# Exploring a nanobody's interface with a WYL domain-containing protein

Our target is a WYL domain-containing protein from Alphaproteobacteria, possibly a single domain of it: MEELICKAIQRRTRISFMYKGVRREVEPHLLGYDFRGKLTLSAWQLQGNSEEGFRNFHISEIAGIARGLIGFPRPRPGYNPNDQTIPQVVCRLGLHQVT

Our starting nanobody, numbered sequentially along its chain: QVQLQESGGGLVQAGGSLRLSCAASGGTLSNYNMAWFRQAPGKAREFAAGIAWSGRVTDYEDSVKGRFTISRDNAKNTMYLQMNSLKPEDTAVYYCAAMPLGIRALSGKGSPGFYWGKGTQVTVSS

Predicted complex (target, then binder):
Amino acid sequence: MEELICKAIQRRTRISFMYKGVRREVEPHLLGYDFRGKLTLSAWQLQGNSEEGFRNFHISEIAGIARGLIGFPRPRPGYNPNDQTIPQVVCRLGLHQVT
Amino acid sequence: QVQLQESGGGLVQAGGSLRLSCAASGGTLSNYNMAWFRQAPGKAREFAAGIAWSGRVTDYEDSVKGRFTISRDNAKNTMYLQMNSLKPEDTAVYYCAAMPLGIRALSGKGSPGFYWGKGTQVTVSS
């Protein structure tokens, strides 16, 4: 799952999955470990009839992940590549693997 | 590599307070997000509280919210946990943890990196 998400971030493609009983379509921006050591996806959630925005998803609770064909050209407003709550980044949008 | 040493544990009656300290050497705490974990007898180690490198963003396990306060003093290279209104359920070994900042390689490393202290015992009697 980690590798699929990082490829989607690098290629800037939308992904879909089930999370807490609801199908989500998202634009993945940052994957990393949070304060608790849990692998977490920060992604822009798309909704057809209600609120869009950044949400955090624990990837252990993600099911049925699929990479779509629809891309996104640029980071969404409010993207924080240095999110202090996710200190150990695995991959992130707009940054190549730099250590 | 950072080394962490906890202190301030002990025996306290229910309703009492303790302040834990975590002193760092071999590294500068301003380069780390820091956390306290605890391990009760027969249980897995659990997150209790975390604080970002800036000191301005914190997170708490639900069972300790409002009773525990995490803080850091980067000038003293030390992190603290103020524990108030202690309950017998808070009895555990408390571990200081340092989480390095930065981008991890995509080479299939799938686990978080923590540096751990040796732990300090907190015992809360009824």

Every structure and binding outcome here is computed, and none is measured.

## Leu101 to Val

Once Leu101 to Val is introduced in CDR3, the predicted interaction strengthens. Leucine rests against target Pro87, while the shorter valine only grazes it, so the contacts do not explain the gain. This candidate becomes the current lead.

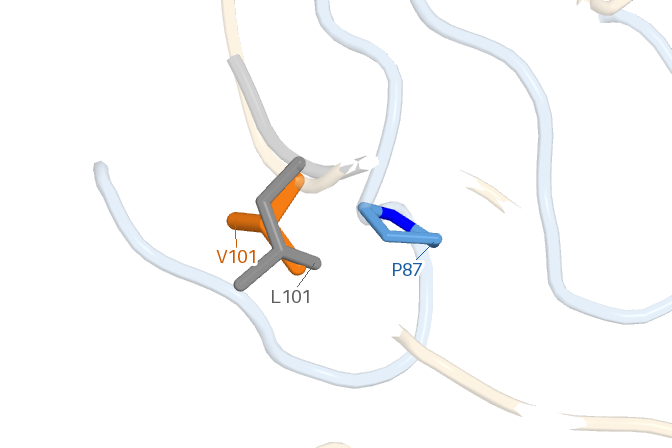
Leu101 to Val beside target Pro87, with the old side chain gray, the new one orange and the target blue. Each close-up shows one of several predicted models, with close polar atoms joined by dashes; the text follows the consensus of the predictions, so the two can differ.

## Phe114 to Trp

Should the binder carry Phe114 to Trp, its predicted affinity falls sharply. This CDR3 phenylalanine lies against target Gly37, and with tryptophan no reliable pose emerges. Glycine lets a ring come close to the backbone, perhaps leaving no room for a larger one. We keep phenylalanine.

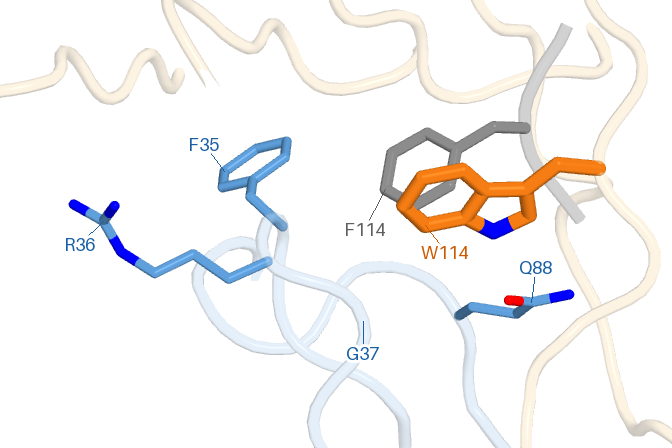
Phe114 to Trp with target Phe35, Arg36, Gly37 and Gln88.

## Ile51 to Tyr, Gly102 to Thr, Ala105 to Thr, Leu106 to Asp

Here is a candidate with these four replacements, which falls far short of the current lead in modelled binding. In the lead, binder Gly102 makes backbone hydrogen bonds with target Pro87 and Val89, and binder Leu106 touches target Cys6 and Val90. The candidate cannot be placed with confidence. Aspartate's charge may suit that nonpolar patch poorly, but we cannot separate the four, and we keep none.

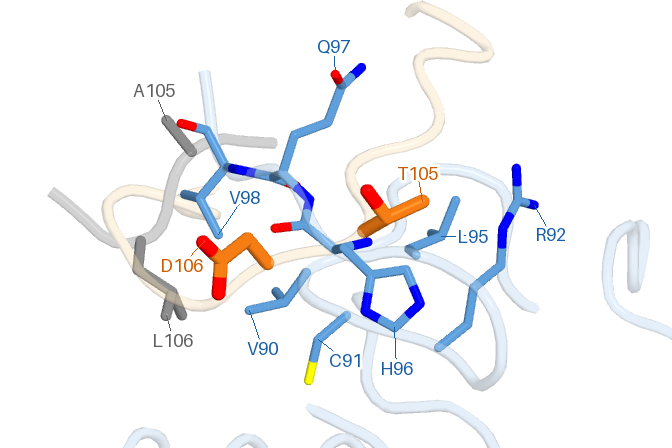
Leu106 to Asp and Ala105 to Thr, laid onto the earlier pose, near target Val90, Cys91 and Arg92.

## Ala52 to Phe, Ser54 to His, Pro112 to Met

Once these are introduced, the predicted interaction weakens greatly, and the lead stands. Before, binder Ala52 nestles against target Phe35 and Gln84, binder Ser54 hydrogen-bonds to that glutamine, and binder Pro112 meets target Tyr33 and Gly37. Afterwards there is no dependable pose. All three side chains grow, so crowding is plausible.

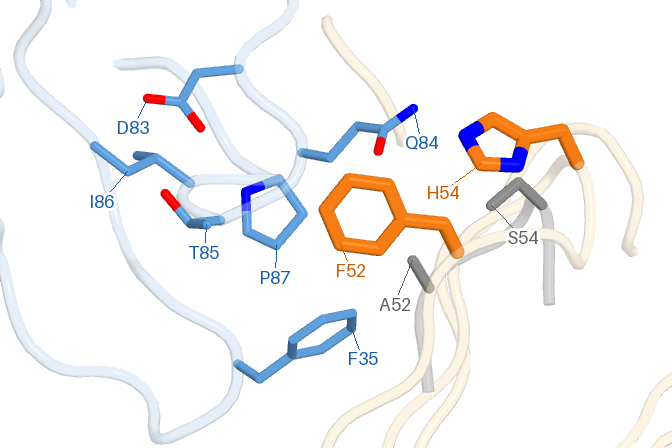
Ala52 to Phe and Ser54 to His near target Phe35 and Gln84.

## Val57 to Met, Met99 to Tyr, Pro100 to Asn

Should the binder carry this trio, its expected affinity drops steeply. The lead sets Val57 against target Phe35 and Gln84, its Met99 against target Pro87 and Gln88, and its Pro100 backbone in a hydrogen bond with that Gln88. The candidate finds no convincing placement, possibly because tyrosine is too bulky or losing proline loosens CDR3. We discard it.

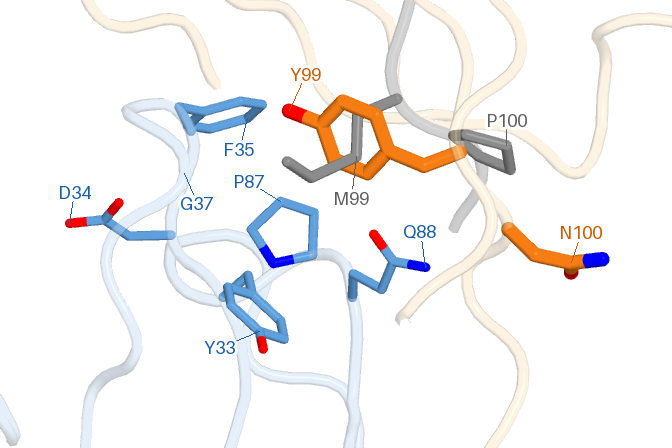
Met99 to Tyr and Pro100 to Asn near target Phe35, Pro87 and Gln88.

## Ala105 to Pro, Lys109 to Arg, Gly113 to Ile

Next is a candidate with three CDR3 replacements, which outperforms the current lead in predicted binding. Binder Ile113 gains a backbone hydrogen bond to target Gln88, and binder Met99 now also reaches target Tyr33 and Phe35. Neither the proline nor the arginine makes a lasting contact. Adding proline and removing glycine both restrict a backbone, so the loop may be better shaped. All three go forward.

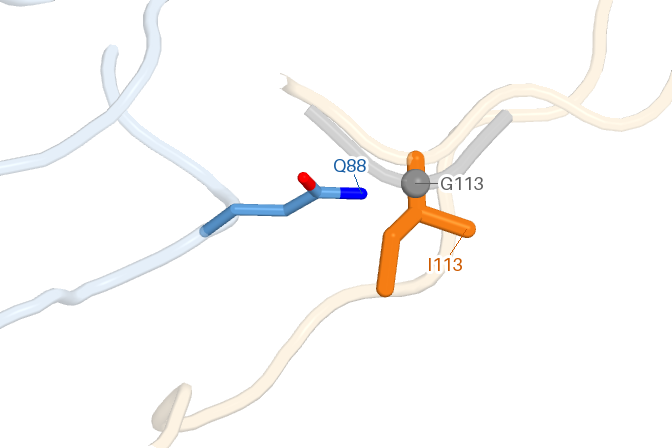
Gly113 to Ile beside target Gln88.

## Met99 to Thr, Arg104 to Leu, Ser111 to Tyr

Once these enter CDR3, the modelled interaction weakens. Methionine spans target Tyr33, Asp34, Phe35, Pro87 and Gln88, whereas threonine reaches only the last two. Binder position 111 loses its backbone hydrogen bond to target Tyr33. Leucine preserves the arginine's contacts, making the other two replacements likelier causes. The lead is unchanged.

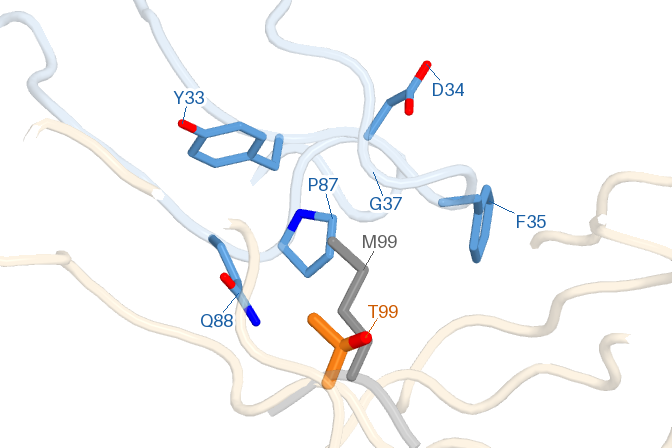
Met99 to Thr among target Tyr33, Asp34, Phe35, Pro87 and Gln88.

## Ile51 to Leu, Ser54 to Asn, Arg104 to Lys, Ser111 to Ile

Should the binder carry these four, its predicted affinity falls, so we leave them behind. Binder Arg104 lies against target Tyr33 and Gln88 and pairs its backbone with target Val89. Lysine gives up those contacts despite having the same charge. That may be the cost, since binder positions 54 and 111 still form hydrogen bonds and position 51 has little contact to lose.

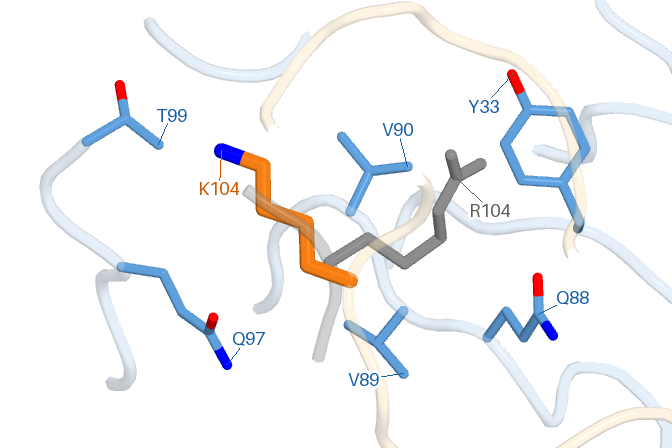
Arg104 to Lys with target Tyr33, Gln88, Val89 and Val90.

## Asn33 to Ala, Ala52 to Ser, Arg56 to Thr, Ile103 to Tyr

Here is a candidate altered in all three CDRs, which is predicted to bind better than the current lead. Binder Ser52 adds a hydrogen bond to target Gln84 with little extra bulk. Binder Tyr103 keeps target Val89 and trades Arg92 for Val90 and Leu95, nonpolar partners that suit a ring. Binder Ala33 gives up a hydrogen bond, Thr56 hardly engages, and framework Phe37 gains contact with target Arg36. We carry all four forward and credit them jointly.

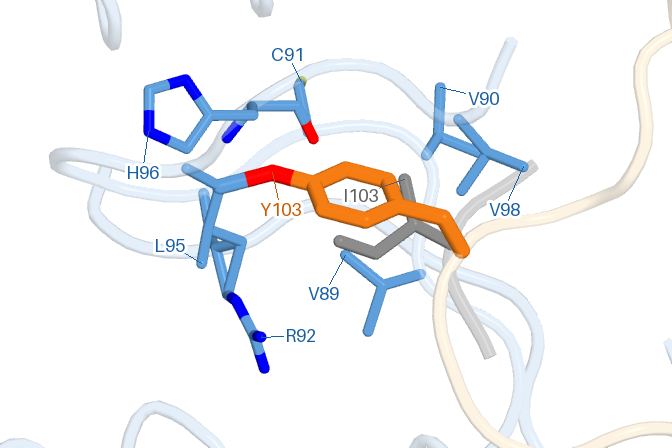
Ile103 to Tyr with target Val89, Val90, Arg92 and Leu95.

## Ser52 to Ile, Leu106 to Val, Gly110 to Arg

Once these are in place, predicted binding weakens. Binder Arg110 gains a salt bridge to target Glu2, and binder Val106 meets target Glu3 and Cys6. But isoleucine cannot make serine's hydrogen bond to target Gln84, and binder Ala33 and Phe37 lose their packing. The losses apparently outweigh the gains, and we keep the lead.

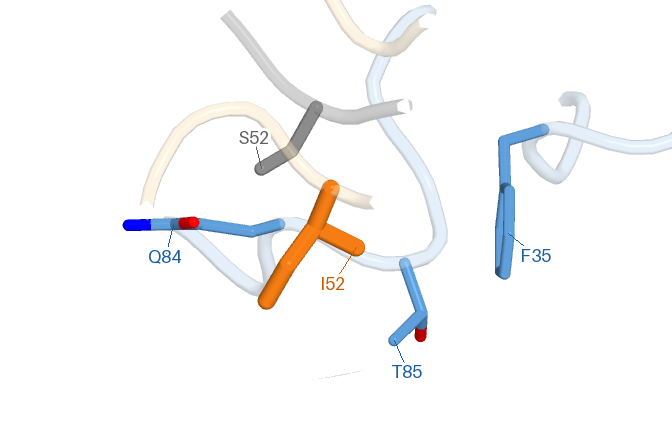
Ser52 to Ile with target Phe35, Gln84 and Thr85.

## Gly50 to Ile, Trp53 to Ile, Leu106 to Val

Should the binder carry this set, its computed affinity falls a long way. In CDR2, Ile53 largely loses tryptophan's contact with target Gln84. Binder Ile50 now presses on target Phe35, while binder Ala33 and Phe47 lose that ring, suggesting that the added bulk displaces them. Binder position 106 stays disengaged. None is retained.

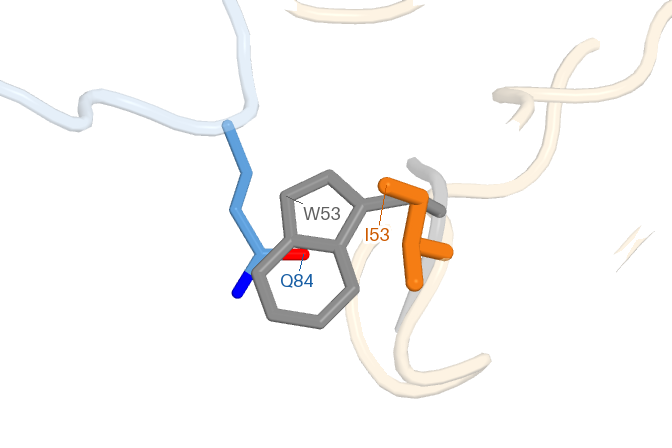
Trp53 to Ile beside target Gln84.

## Arg104 to Val

Now take the binder carrying Arg104 to Val, which roughly matches the current lead in predicted binding. Valine keeps the backbone hydrogen bond with target Val89 and adds packing against target Tyr33, Gln88 and Val90, with no clear benefit. The positive charge therefore seems dispensable. The lead stays as it is.

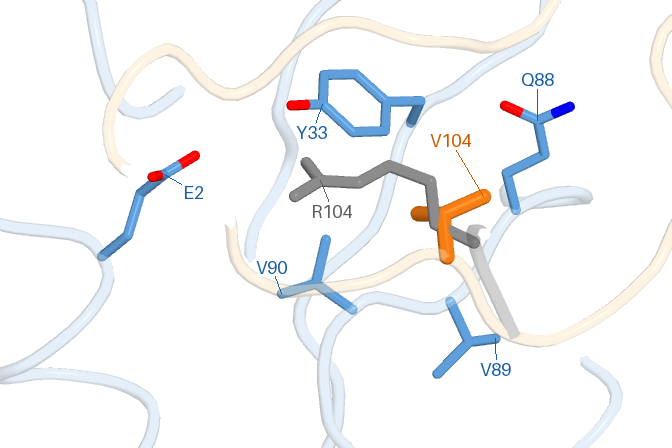
Arg104 to Val with target Tyr33, Gln88, Val89 and Val90.

## Ala33 to Val, Gly50 to Ile, Ser52 to Asn, Gly102 to Thr

Once these four are introduced, the modelled interaction weakens severely, and we set them aside. In the lead, small residues at 33, 50 and 52 border target Phe35, and binder Gly102 pairs with the target's backbone. The candidate has no trustworthy pose. Crowding around that phenylalanine is possible, though binder Thr102 also appears in an earlier steep loss.

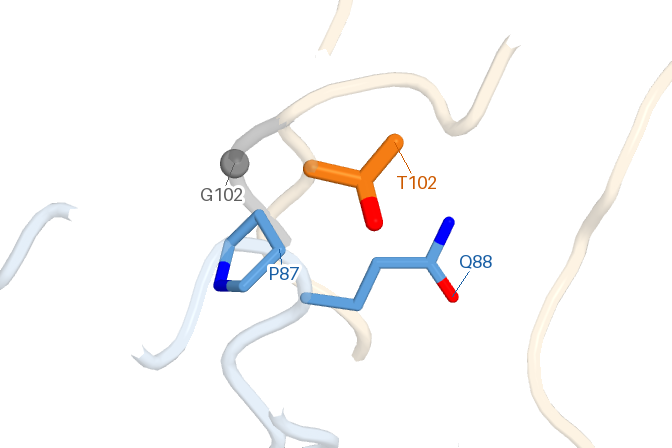
Gly102 to Thr beside target Pro87 and Gln88.

## Trp53 to Phe, Gly102 to Val, Arg104 to Leu

Should the binder carry these three, its predicted affinity rises. Binder Phe53 keeps a ring against target Gln84. Binder Val102 and Leu104 retain their backbone hydrogen bonds and add packing on target Gln88, with leucine also reaching target Tyr33. Between them, binder Tyr103 gains a hydrogen bond to the backbone of target Val90. Valine resembles threonine in shape, so branching at 102 seems insufficient to explain the earlier losses. This becomes the current lead.

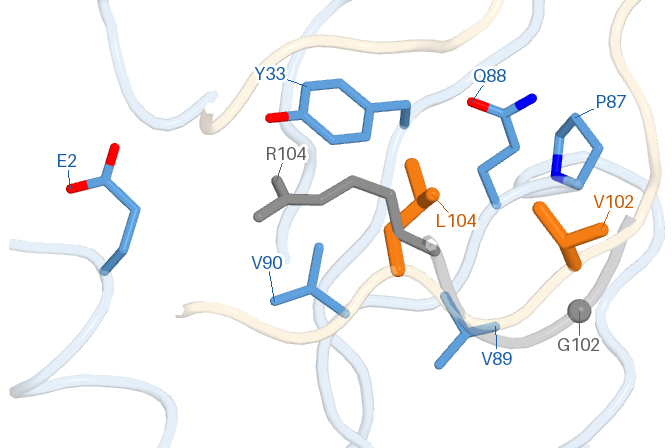
Arg104 to Leu and Gly102 to Val with target Tyr33, Pro87, Gln88 and Val89.

## Ser52 to Glu, Leu104 to Phe, Ser111 to Arg

Here is the candidate with these replacements, which underperforms the current lead in modelled binding. Binder Phe104 adds contact with target Val90, and binder position 111 remains marginal. However, binder positions 52 and 54 both lose hydrogen bonds to target Gln84, a plausible cause, and binder Tyr103 shifts its hydrogen bond from target Val90 to Asn82. We stay with the lead.

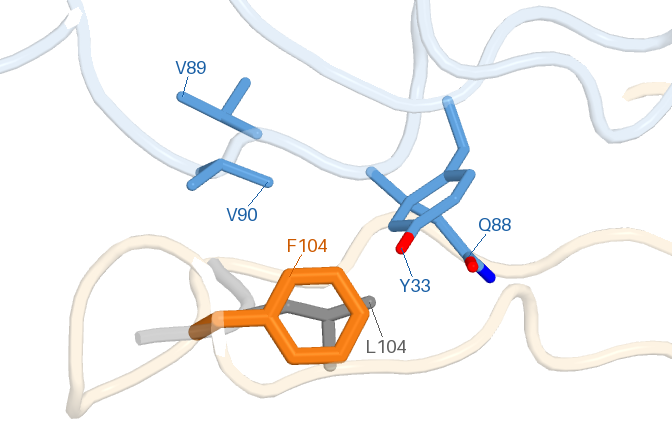
Leu104 to Phe with target Tyr33, Gln88, Val89 and Val90.

## Ala35 to Tyr, Ser54 to Asn, Phe114 to Tyr

Once these are introduced, the predicted interaction becomes much weaker. Tyr35, in the binder's CDR1, packs against target Phe35 and hydrogen-bonds to its backbone, but framework Phe37 and Phe47 lose contacts. Binder Asn54 cedes the hydrogen bond with target Gln84 to binder Thr56. Binder Tyr114 only brushes target Gly37, again suggesting little tolerance for a larger ring. We keep none.

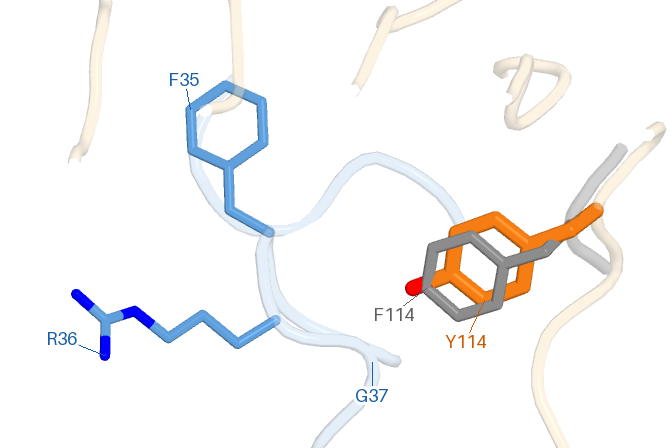
Phe114 to Tyr near target Phe35, Arg36 and Gly37.

## What this target wants

Our best design is the lead formed by Trp53 to Phe, Gly102 to Val and Arg104 to Leu on top of the earlier retained replacements. It has a confidently modelled interface and is predicted to bind far better than the start.

Its sequence: QVQLQESGGGLVQAGGSLRLSCAASGGTLSNYAMAWFRQAPGKAREFAAGISFSGTVTDYEDSVKGRFTISRDNAKNTMYLQMNSLKPEDTAVYYCAAMPVVYLPLSGRGSPIFYWGKGTQVTVSS

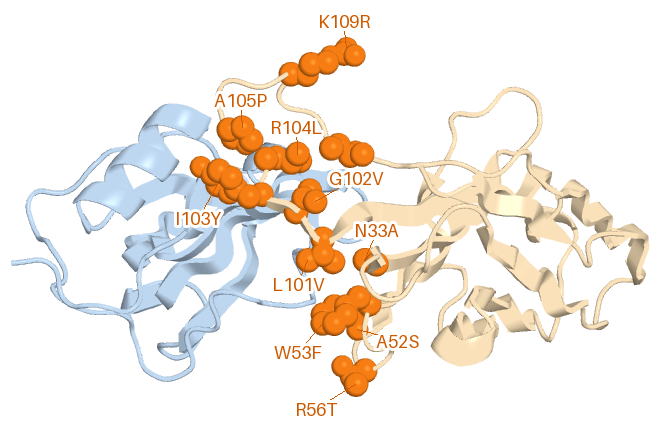
The final complex, with the target pale blue, the binder pale orange and side chains that differ from the start as orange spheres.

The predictions favor a CDR3 whose backbone at 102 and 104 pairs with target Pro87 and Val89. Binder Val102, Tyr103 and Leu104 add largely nonpolar packing along that stretch, and the long, flexible Met99 bridges it to target Tyr33. Binder Ile113 offers its backbone to target Gln88, while binder Leu106 reaches the helix around target Cys6.

They also favor small binder residues at 33, 35, 50 and 52 around target Phe35, with serines at 52 and 54 and an aromatic ring at 53 to meet target Gln84. Target Arg36 takes packing from binder Phe37 and Phe47 and salt bridges from binder Asp59 and Glu61.

Most of these preferences are inferred from grouped replacements or unchanged contacts. Only valine over leucine at binder position 101, and phenylalanine over tryptophan at 114, emerge in isolation. The predictions argue against enlarging that ring, crowding target Phe35, or trading the serines' hydrogen bonds for extra contacts elsewhere.